# Mutating a nanobody against fluorescence recovery protein

Our target is the bacterial fluorescence recovery protein: MSATDWTLEEQTVARHAFELGKHRSITALINTLQEQSSQLDSAESVWKLHDYLSTERYQYEGRSEFEEGNVLFVLADMIKQKLIAMDDLQGLDQKKVSKIKAMSMF

Our starting binder is a nanobody: QLQLVESGGGLVQAGGSLRLSCTASGSTLIMGWFRQGPGKEREFVASIVVSSGSTYYADSVKGRFTISRDNAKNTLYLQMNSLKSEDTAVYYCAALAENAPTARFTHWGKGTRVTVSS

In silico complex, binder last:
């Protein structure tokens, strides 16, 4: 399904969910960083934190801008991570909602 | 609590211009303008993503209206040019608050009236 099949209302719903999920992901990242930093006790724990941050940065940069071409995958990932809920997607047509829900299960 | 206050509405002749303002009292993720014409449902006009500055417009206003934001003043603007009688409406400022529990526009202003005369 192409992102060019999106109505203006659907684009608005998706954009709002994307921006809310993005904001919440940064809040969660900051909280995790603060917590894990207070628990560092070895070189190994430092490198585990580094690996975590590297992964999070890669994922963040992959979704830092709203892009209609991959928005279904981004929203599904946000659902999987519980950054947004399916209820936040009210207004998308049912084919898009079903696809997002299916993708969030993997 | 986030509050939105619109200003700048008024009477203007067709072909004229008008600039609306909306000041927000708190942090927002998205701000936008909606309008409700006589006997019509409220409709989307334009929005701006605060973090990126990306803008979006309804087809009926593209090329005529420009949404912008002054981050320092936490103020949203709508520059309306080449106004038509169809643009007559109450214009509402809306925002998705930073601490919103849902992804919908969570806060709305009381509106400012725009009347375009022929």
């Amino acid at each position: 399904m192409s992102a060019t099949d999106w109505t203006l209302e659907e684009q608005t719903v998706a954009r709002h969910a994307f921006e809310l999920g993005k904001h919440r992901s940064i809040t969660a990242l900051i909280n995790t960083l603060q917590e894990q930093s207070s628990q560092l006790d070895s070189a190994e724990s430092v490198w585990k934190l580094h690996d975590y941050l590297s992964t999070e940065r890669y994922q963040y940069e992959g979704r830092s801008e709203f892009e209609e071409g991959n928005v279904l995958f981004v929203l599904a990932d946000m659902i999987k991570q519980k950054l947004i809920a399916m209820d936040d997607l009210q207004g998308l047509d049912q084919k898009k909602v079903s696809k997002i829900k299916a993708m969030s299960m993997f | 609590q986030l509050q939105l206050v619109e200003s700048g509405g008024g009477l203007v002749q067709a072909g004229g211009s008008l600039r609306l303002s909306c000041t927000a009292s708190g942090s927002t993720l998205i701000m936008g303008w909606f309008r409700q014409g006589p006997g019509k449902e409220r409709e989307f006009v334009a929005s701006i993503v605060v973090s990126s500055g990306s803008t979006y417009y309804a087809d009926s206003v593209k090329g005529r209206f420009t949404i912008s934001r002054d981050n320092a003043k936490n103020t949203l603007y709508l520059q309306m040019n080449s106004l038509k009688s169809e643009d007559t409406a109450v214009y509402y400022c809306a925002a998705l608050a930073e601490n919103a529990p849902t992804a919908r526009f969570t806060h709305w202003g009381k509106g400012t009236r725009v009347t375009v005369s022929s």

The site is mostly helical, comprising a stretch of the target from L8 to R24 together with D87, D88 and the loop residue Q90. We number each chain sequentially, without an antibody scheme. Every structure and binding effect here comes from computation, and nothing has been measured. Each mutant is built on and compared with the working design, meaning the best one so far.

1. We begin with S47I, in the strand leading into the binder's CDR2 loop, where serine has no stable contact with the target. Predicted affinity falls sharply, and the mutant cannot be placed reliably on the target. Contacts don't explain this, though a branched side chain might disturb the nanobody's own packing.

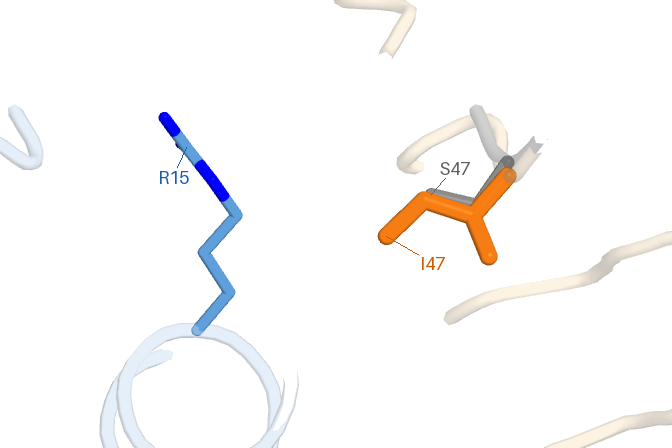
S47I is shown near target R15, with the old side chain gray, the new one orange and the target blue. Throughout, dashed lines are the polar contacts of just the one model drawn; the text goes by what most predictions agree on, which may be fewer bonds.

2. P101R changes a proline in the binder's CDR3 loop whose backbone hydrogen-bonds to target R24. The modelled interaction gets weaker. Arginine only grazes target R24 and D88, and that bond is lost, although binder E98 gains a backbone bond to target H23. Proline's rigidity probably helps aim the backbone at R24.

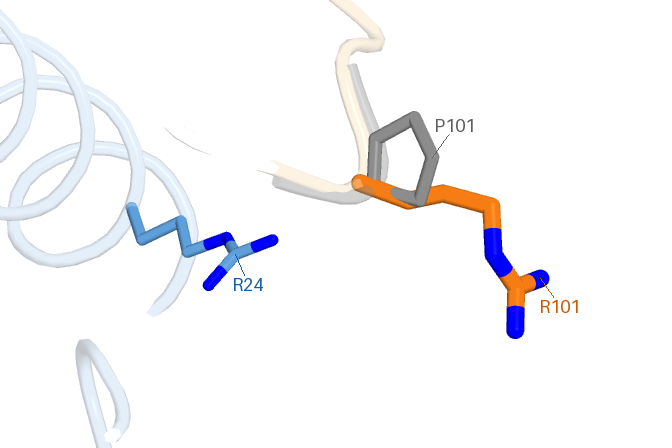
P101R is shown with target R24.

3. At the base of CDR3, L96I alters a leucine resting against target H16. This is predicted to impair binding, and the binding mode becomes uncertain. The two side chains are the same size, so the position of the branch seems to matter.

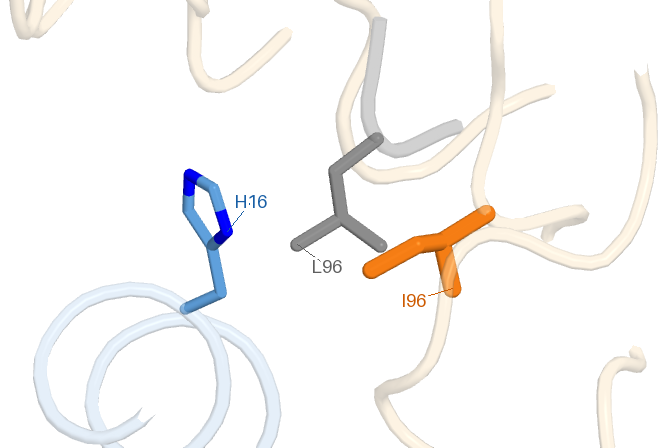
L96I is shown with target H16.

4. Now consider A103T. This CDR3 alanine lies against target H16, A17 and D88, and its backbone hydrogen-bonds to H16 and D88. The modelled interface deteriorates, leaving no dependable structure to inspect. Threonine's branched side chain may be too wide for the space.

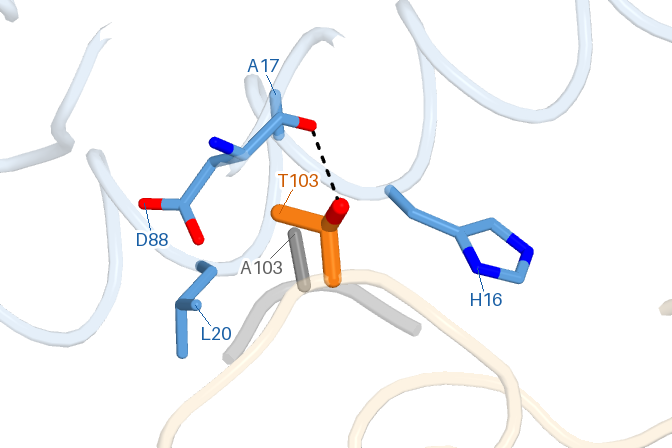
A103T is shown among target H16, A17, L20 and D88.

5. V49R/P101D replaces both a CDR2 valine touching target R15 and E19 and the proline bonded to target R24. The pair is predicted to be very harmful, and no convincing complex emerges. Arginine could be repelled by R15, or the loop could loosen without proline, but we cannot separate the two mutations.

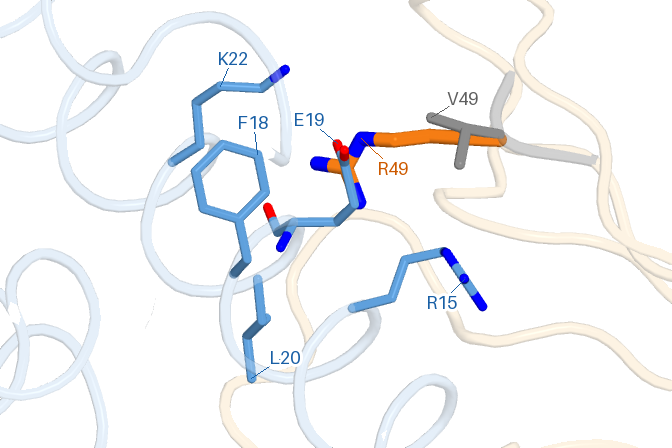
V49R is overlaid on the earlier design's pose, near target R15, F18 and E19.

6. L96F puts an aromatic ring in place of the leucine that meets target H16. Predicted affinity falls steeply, with no trustworthy placement of the binder. Taken with L96I, this suggests that the position needs leucine's shape as well as its hydrophobicity.

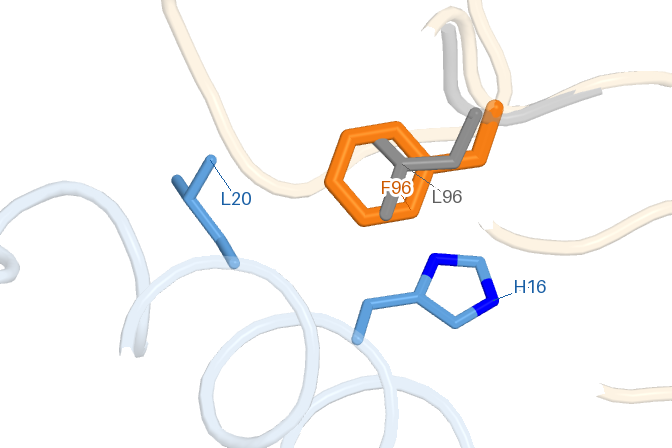
L96F is shown with target H16 and L20.

7. E98V changes a CDR3 glutamate that leans on target H23. The modelled interface improves, and this mutant becomes the working design. Valine touches the same histidine, so no new partner explains the gain. Perhaps it helps to remove a charge that is costly to shield from water.

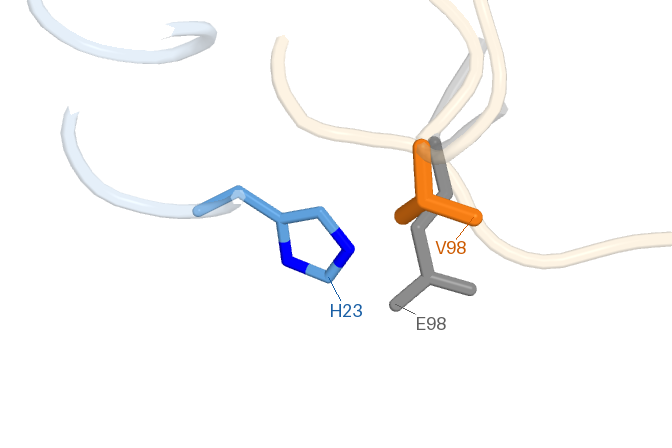
E98V is shown with target H23.

8. V98G/A103S removes that valine from beside target H23 and adds a hydroxyl to the alanine, which now touches target H16, A17, L20 and D88. Predicted affinity rises, and we carry both mutations forward. G98 only brushes target L20 and H23. S103 keeps alanine's contacts and adds hydrogen bonds to the side chain and backbone of D88. Elsewhere, binder S52 and S54 gain hydrogen bonds to target R15, and binder Y56 reaches target L8. The hydroxyl is a plausible cause, but this pair alone cannot establish that.

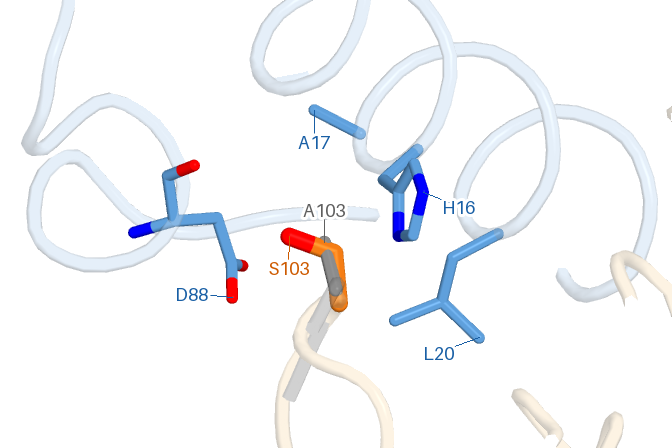
A103S is shown among target H16, A17, L20 and D88.

9. With P101W/S103V, we change the proline bonded to target R24 and the serine bonded to target H16 and D88. The modelled interaction gets much weaker, and its geometry is unresolved. Valine lacks the hydroxyl, while tryptophan trades a backbone constraint for bulk, so either could be responsible.

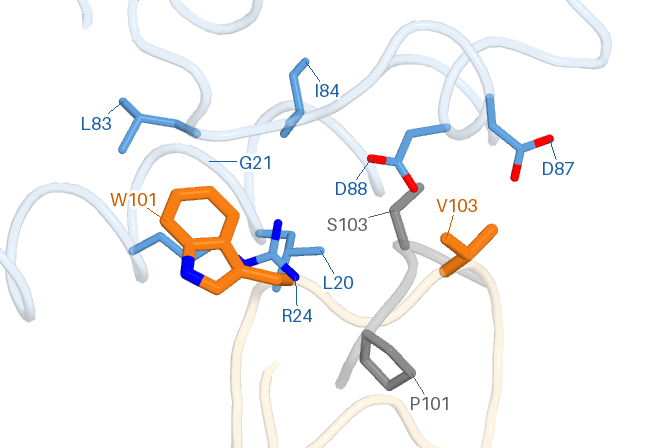
P101W/S103V is overlaid on the earlier design's pose, near target L20, R24, D87 and D88.

10. Y56E/S103F changes the same serine and a tyrosine that covers target L8, Q11, T12 and R15, hydrogen-bonding to R15. Together they are predicted to impair binding severely. No reliable contacts can be read, but losing a broad aromatic surface and crowding target D88 are both plausible costs.

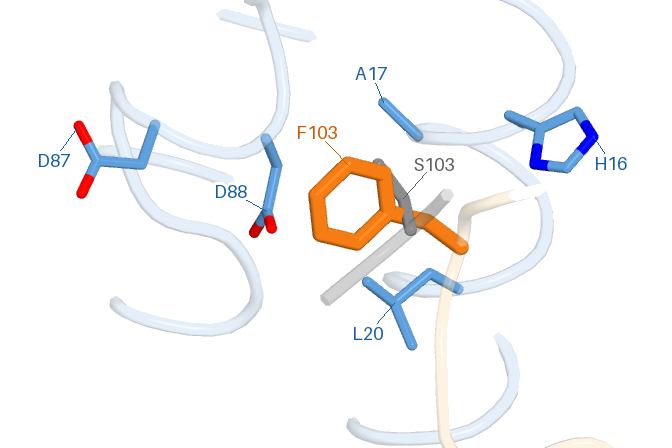
S103F is shown among target H16, A17, L20, D87 and D88.

11. S103N/F105N puts asparagine at two positions that both lie against target H16. Here the modelled interface deteriorates badly, and the binder finds no clear orientation. Asparagine may be too large at 103, or a poor substitute for the aromatic ring at 105, or both.

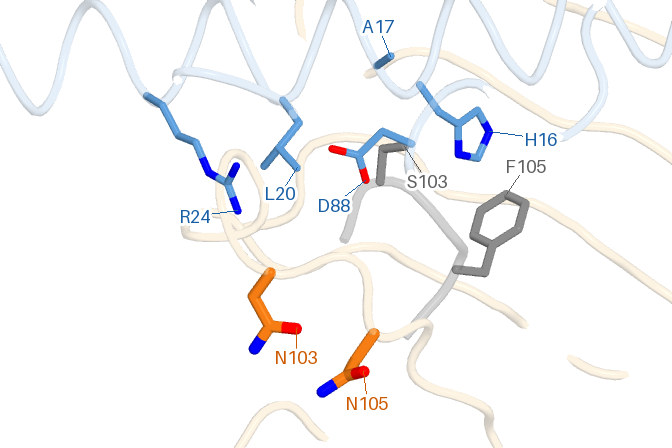
S103N/F105N is overlaid on the earlier design's pose, near target H16, A17, L20 and D88.

12. V49I/P101T revisits the valine beside target R15 and E19 and the proline at target R24. We see a large fall in predicted affinity, with no credible bound arrangement. Every mutant lacking this proline has fared worse, which fits a role in shaping the loop, although isoleucine's extra carbon may also contribute.

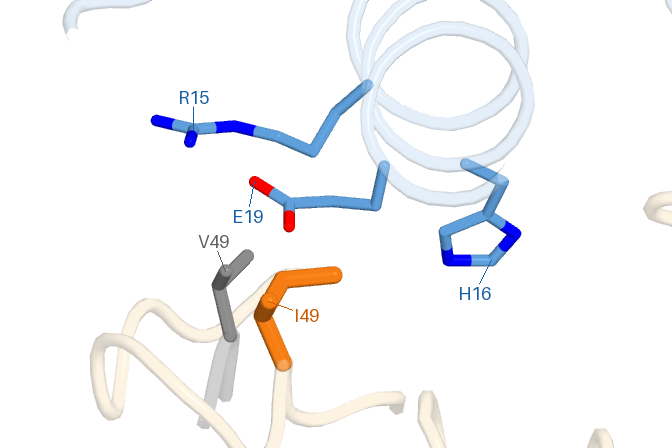
V49I is shown with target R15, H16 and E19.

13. In CDR2, S51Y replaces a serine that hydrogen-bonds to target E19. This mutation is predicted to be very harmful, and the complex cannot be modelled with confidence. Tyrosine also has a hydroxyl, but its ring probably holds it too far out to do the same job.

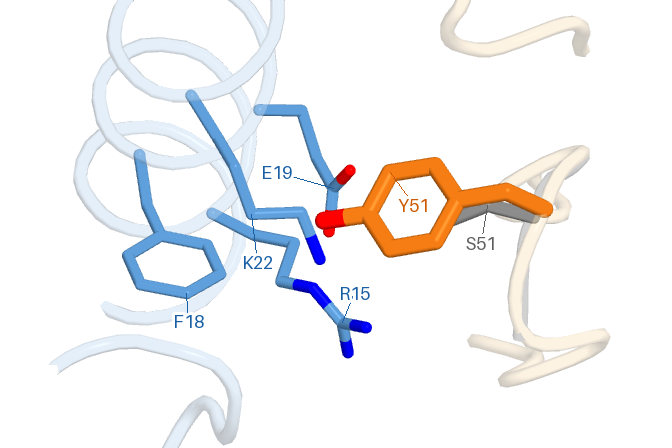
S51Y is overlaid on the earlier design's pose, near target R15, F18, E19 and K22.

14. I30R/A100W alters a CDR1 isoleucine touching target H16 and E19, and an alanine whose backbone bonds to target R24. The modelled interaction becomes far weaker, with no well-defined docking. A buried charge at 30 or excess bulk at 100 could account for it.

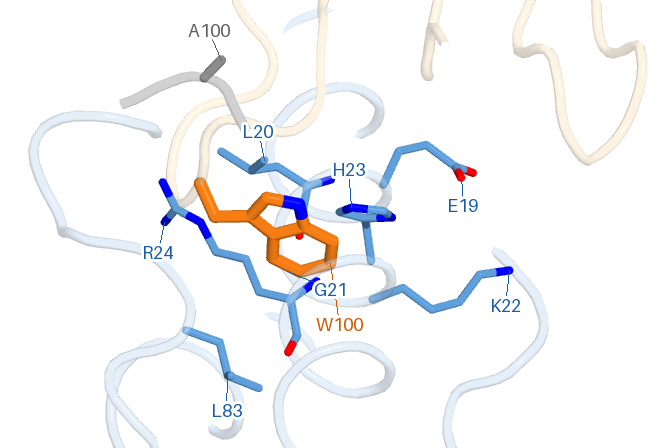
A100W is overlaid on the earlier design's pose, near target L20, H23 and R24.

15. S103A removes the hydroxyl that bonds to target D88, leaving binder G98 in place. Predicted affinity falls. Alanine retains the packing and its own backbone bonds, but the extra bonds to D88 disappear. Binder S52 and S54 also let go of target R15, and binder F44 leaves target L8, while G98 gains a backbone bond to target H23. This isolates a benefit of serine, whose hydroxyl may help seat the whole binder.

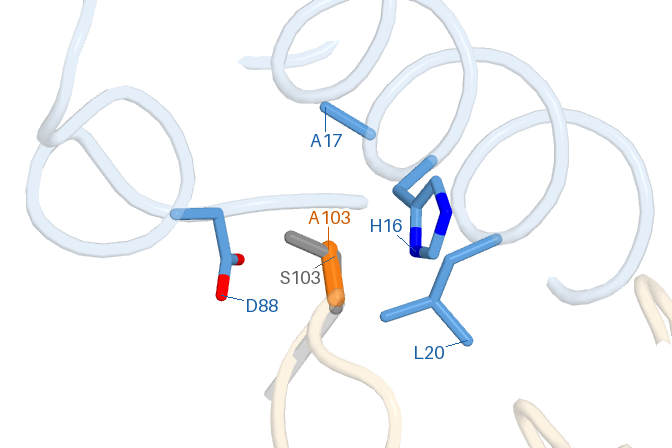
S103A is shown among target H16, A17, L20 and D88.

16. S103R puts a positive charge where serine nestles among target H16, A17, L20 and the acidic D88. The modelled interface deteriorates greatly, and no reliable fit is found. A salt bridge looks possible on paper, but there is probably no room for arginine.

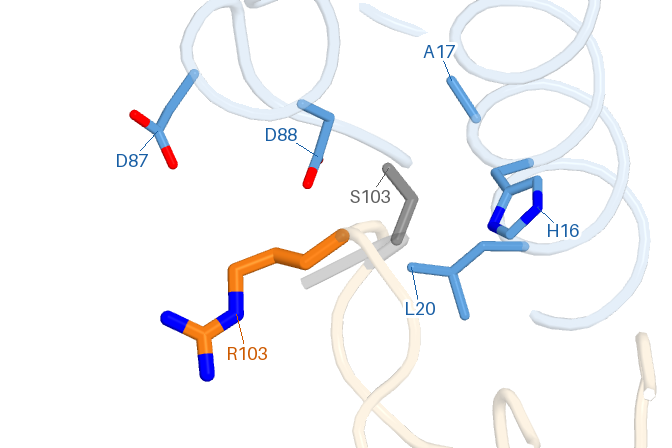
S103R is overlaid on the earlier design's pose, near target H16, L20, D87 and D88.

17. S51M/T102L changes the serine bonded to target E19 and a threonine in light contact with target L20, R24 and D88. The pair is predicted to impair binding heavily, leaving the binder's position in doubt. Methionine cannot replace serine's hydroxyl, a likely cost, but leucine's share is unknown.

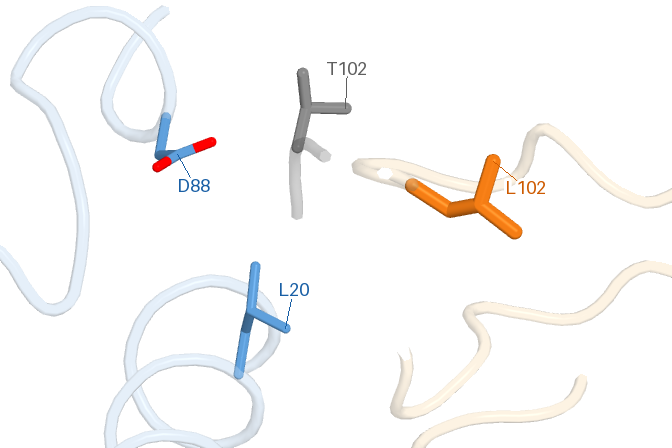
T102L is overlaid on the earlier design's pose, near target L20 and D88.

The best design overall is mutant 8, which differs from the start by E98G/A103S. Its modelled interface is much improved over the starting one, though it is predicted with only moderate confidence.

Here is its sequence: QLQLVESGGGLVQAGGSLRLSCTASGSTLIMGWFRQGPGKEREFVASIVVSSGSTYYADSVKGRFTISRDNAKNTLYLQMNSLKSEDTAVYYCAALAGNAPTSRFTHWGKGTRVTVSS

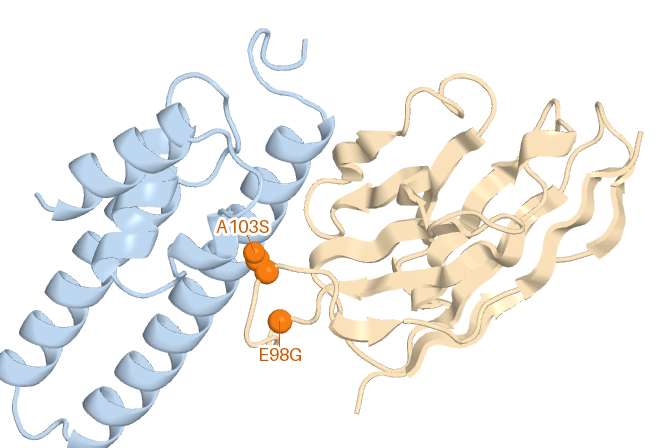
The final complex has the target in pale blue and the binder in pale orange, with side chains that differ from the start as orange spheres.

So what does this target want from a binder? The predictions favor a small hydrogen-bonding side chain, serine, at binder position 103, tucked against target H16 and D88. Around H16 they favor hydrophobic packing, with leucine at binder position 96, accompanied by I30 and F105. They also favor proline at 101, whose backbone joins that of binder A100 in holding target R24, and an uncharged valine or glycine over glutamate at 98. Binder R104, never varied, forms a salt bridge with target D87 and a hydrogen bond with Q90.

Along target R15 and E19, the favored design uses short polar serines at 51, 52 and 54, with packing from binder V49 and Y56. Positions 30, 49, 56, 100 and 105 change only in double mutants, so their individual needs are less certain. The predictions argue against anything larger than serine at 103, bulky replacements at 47 or 51, reshaping the leucine at 96, and giving up the proline at 101.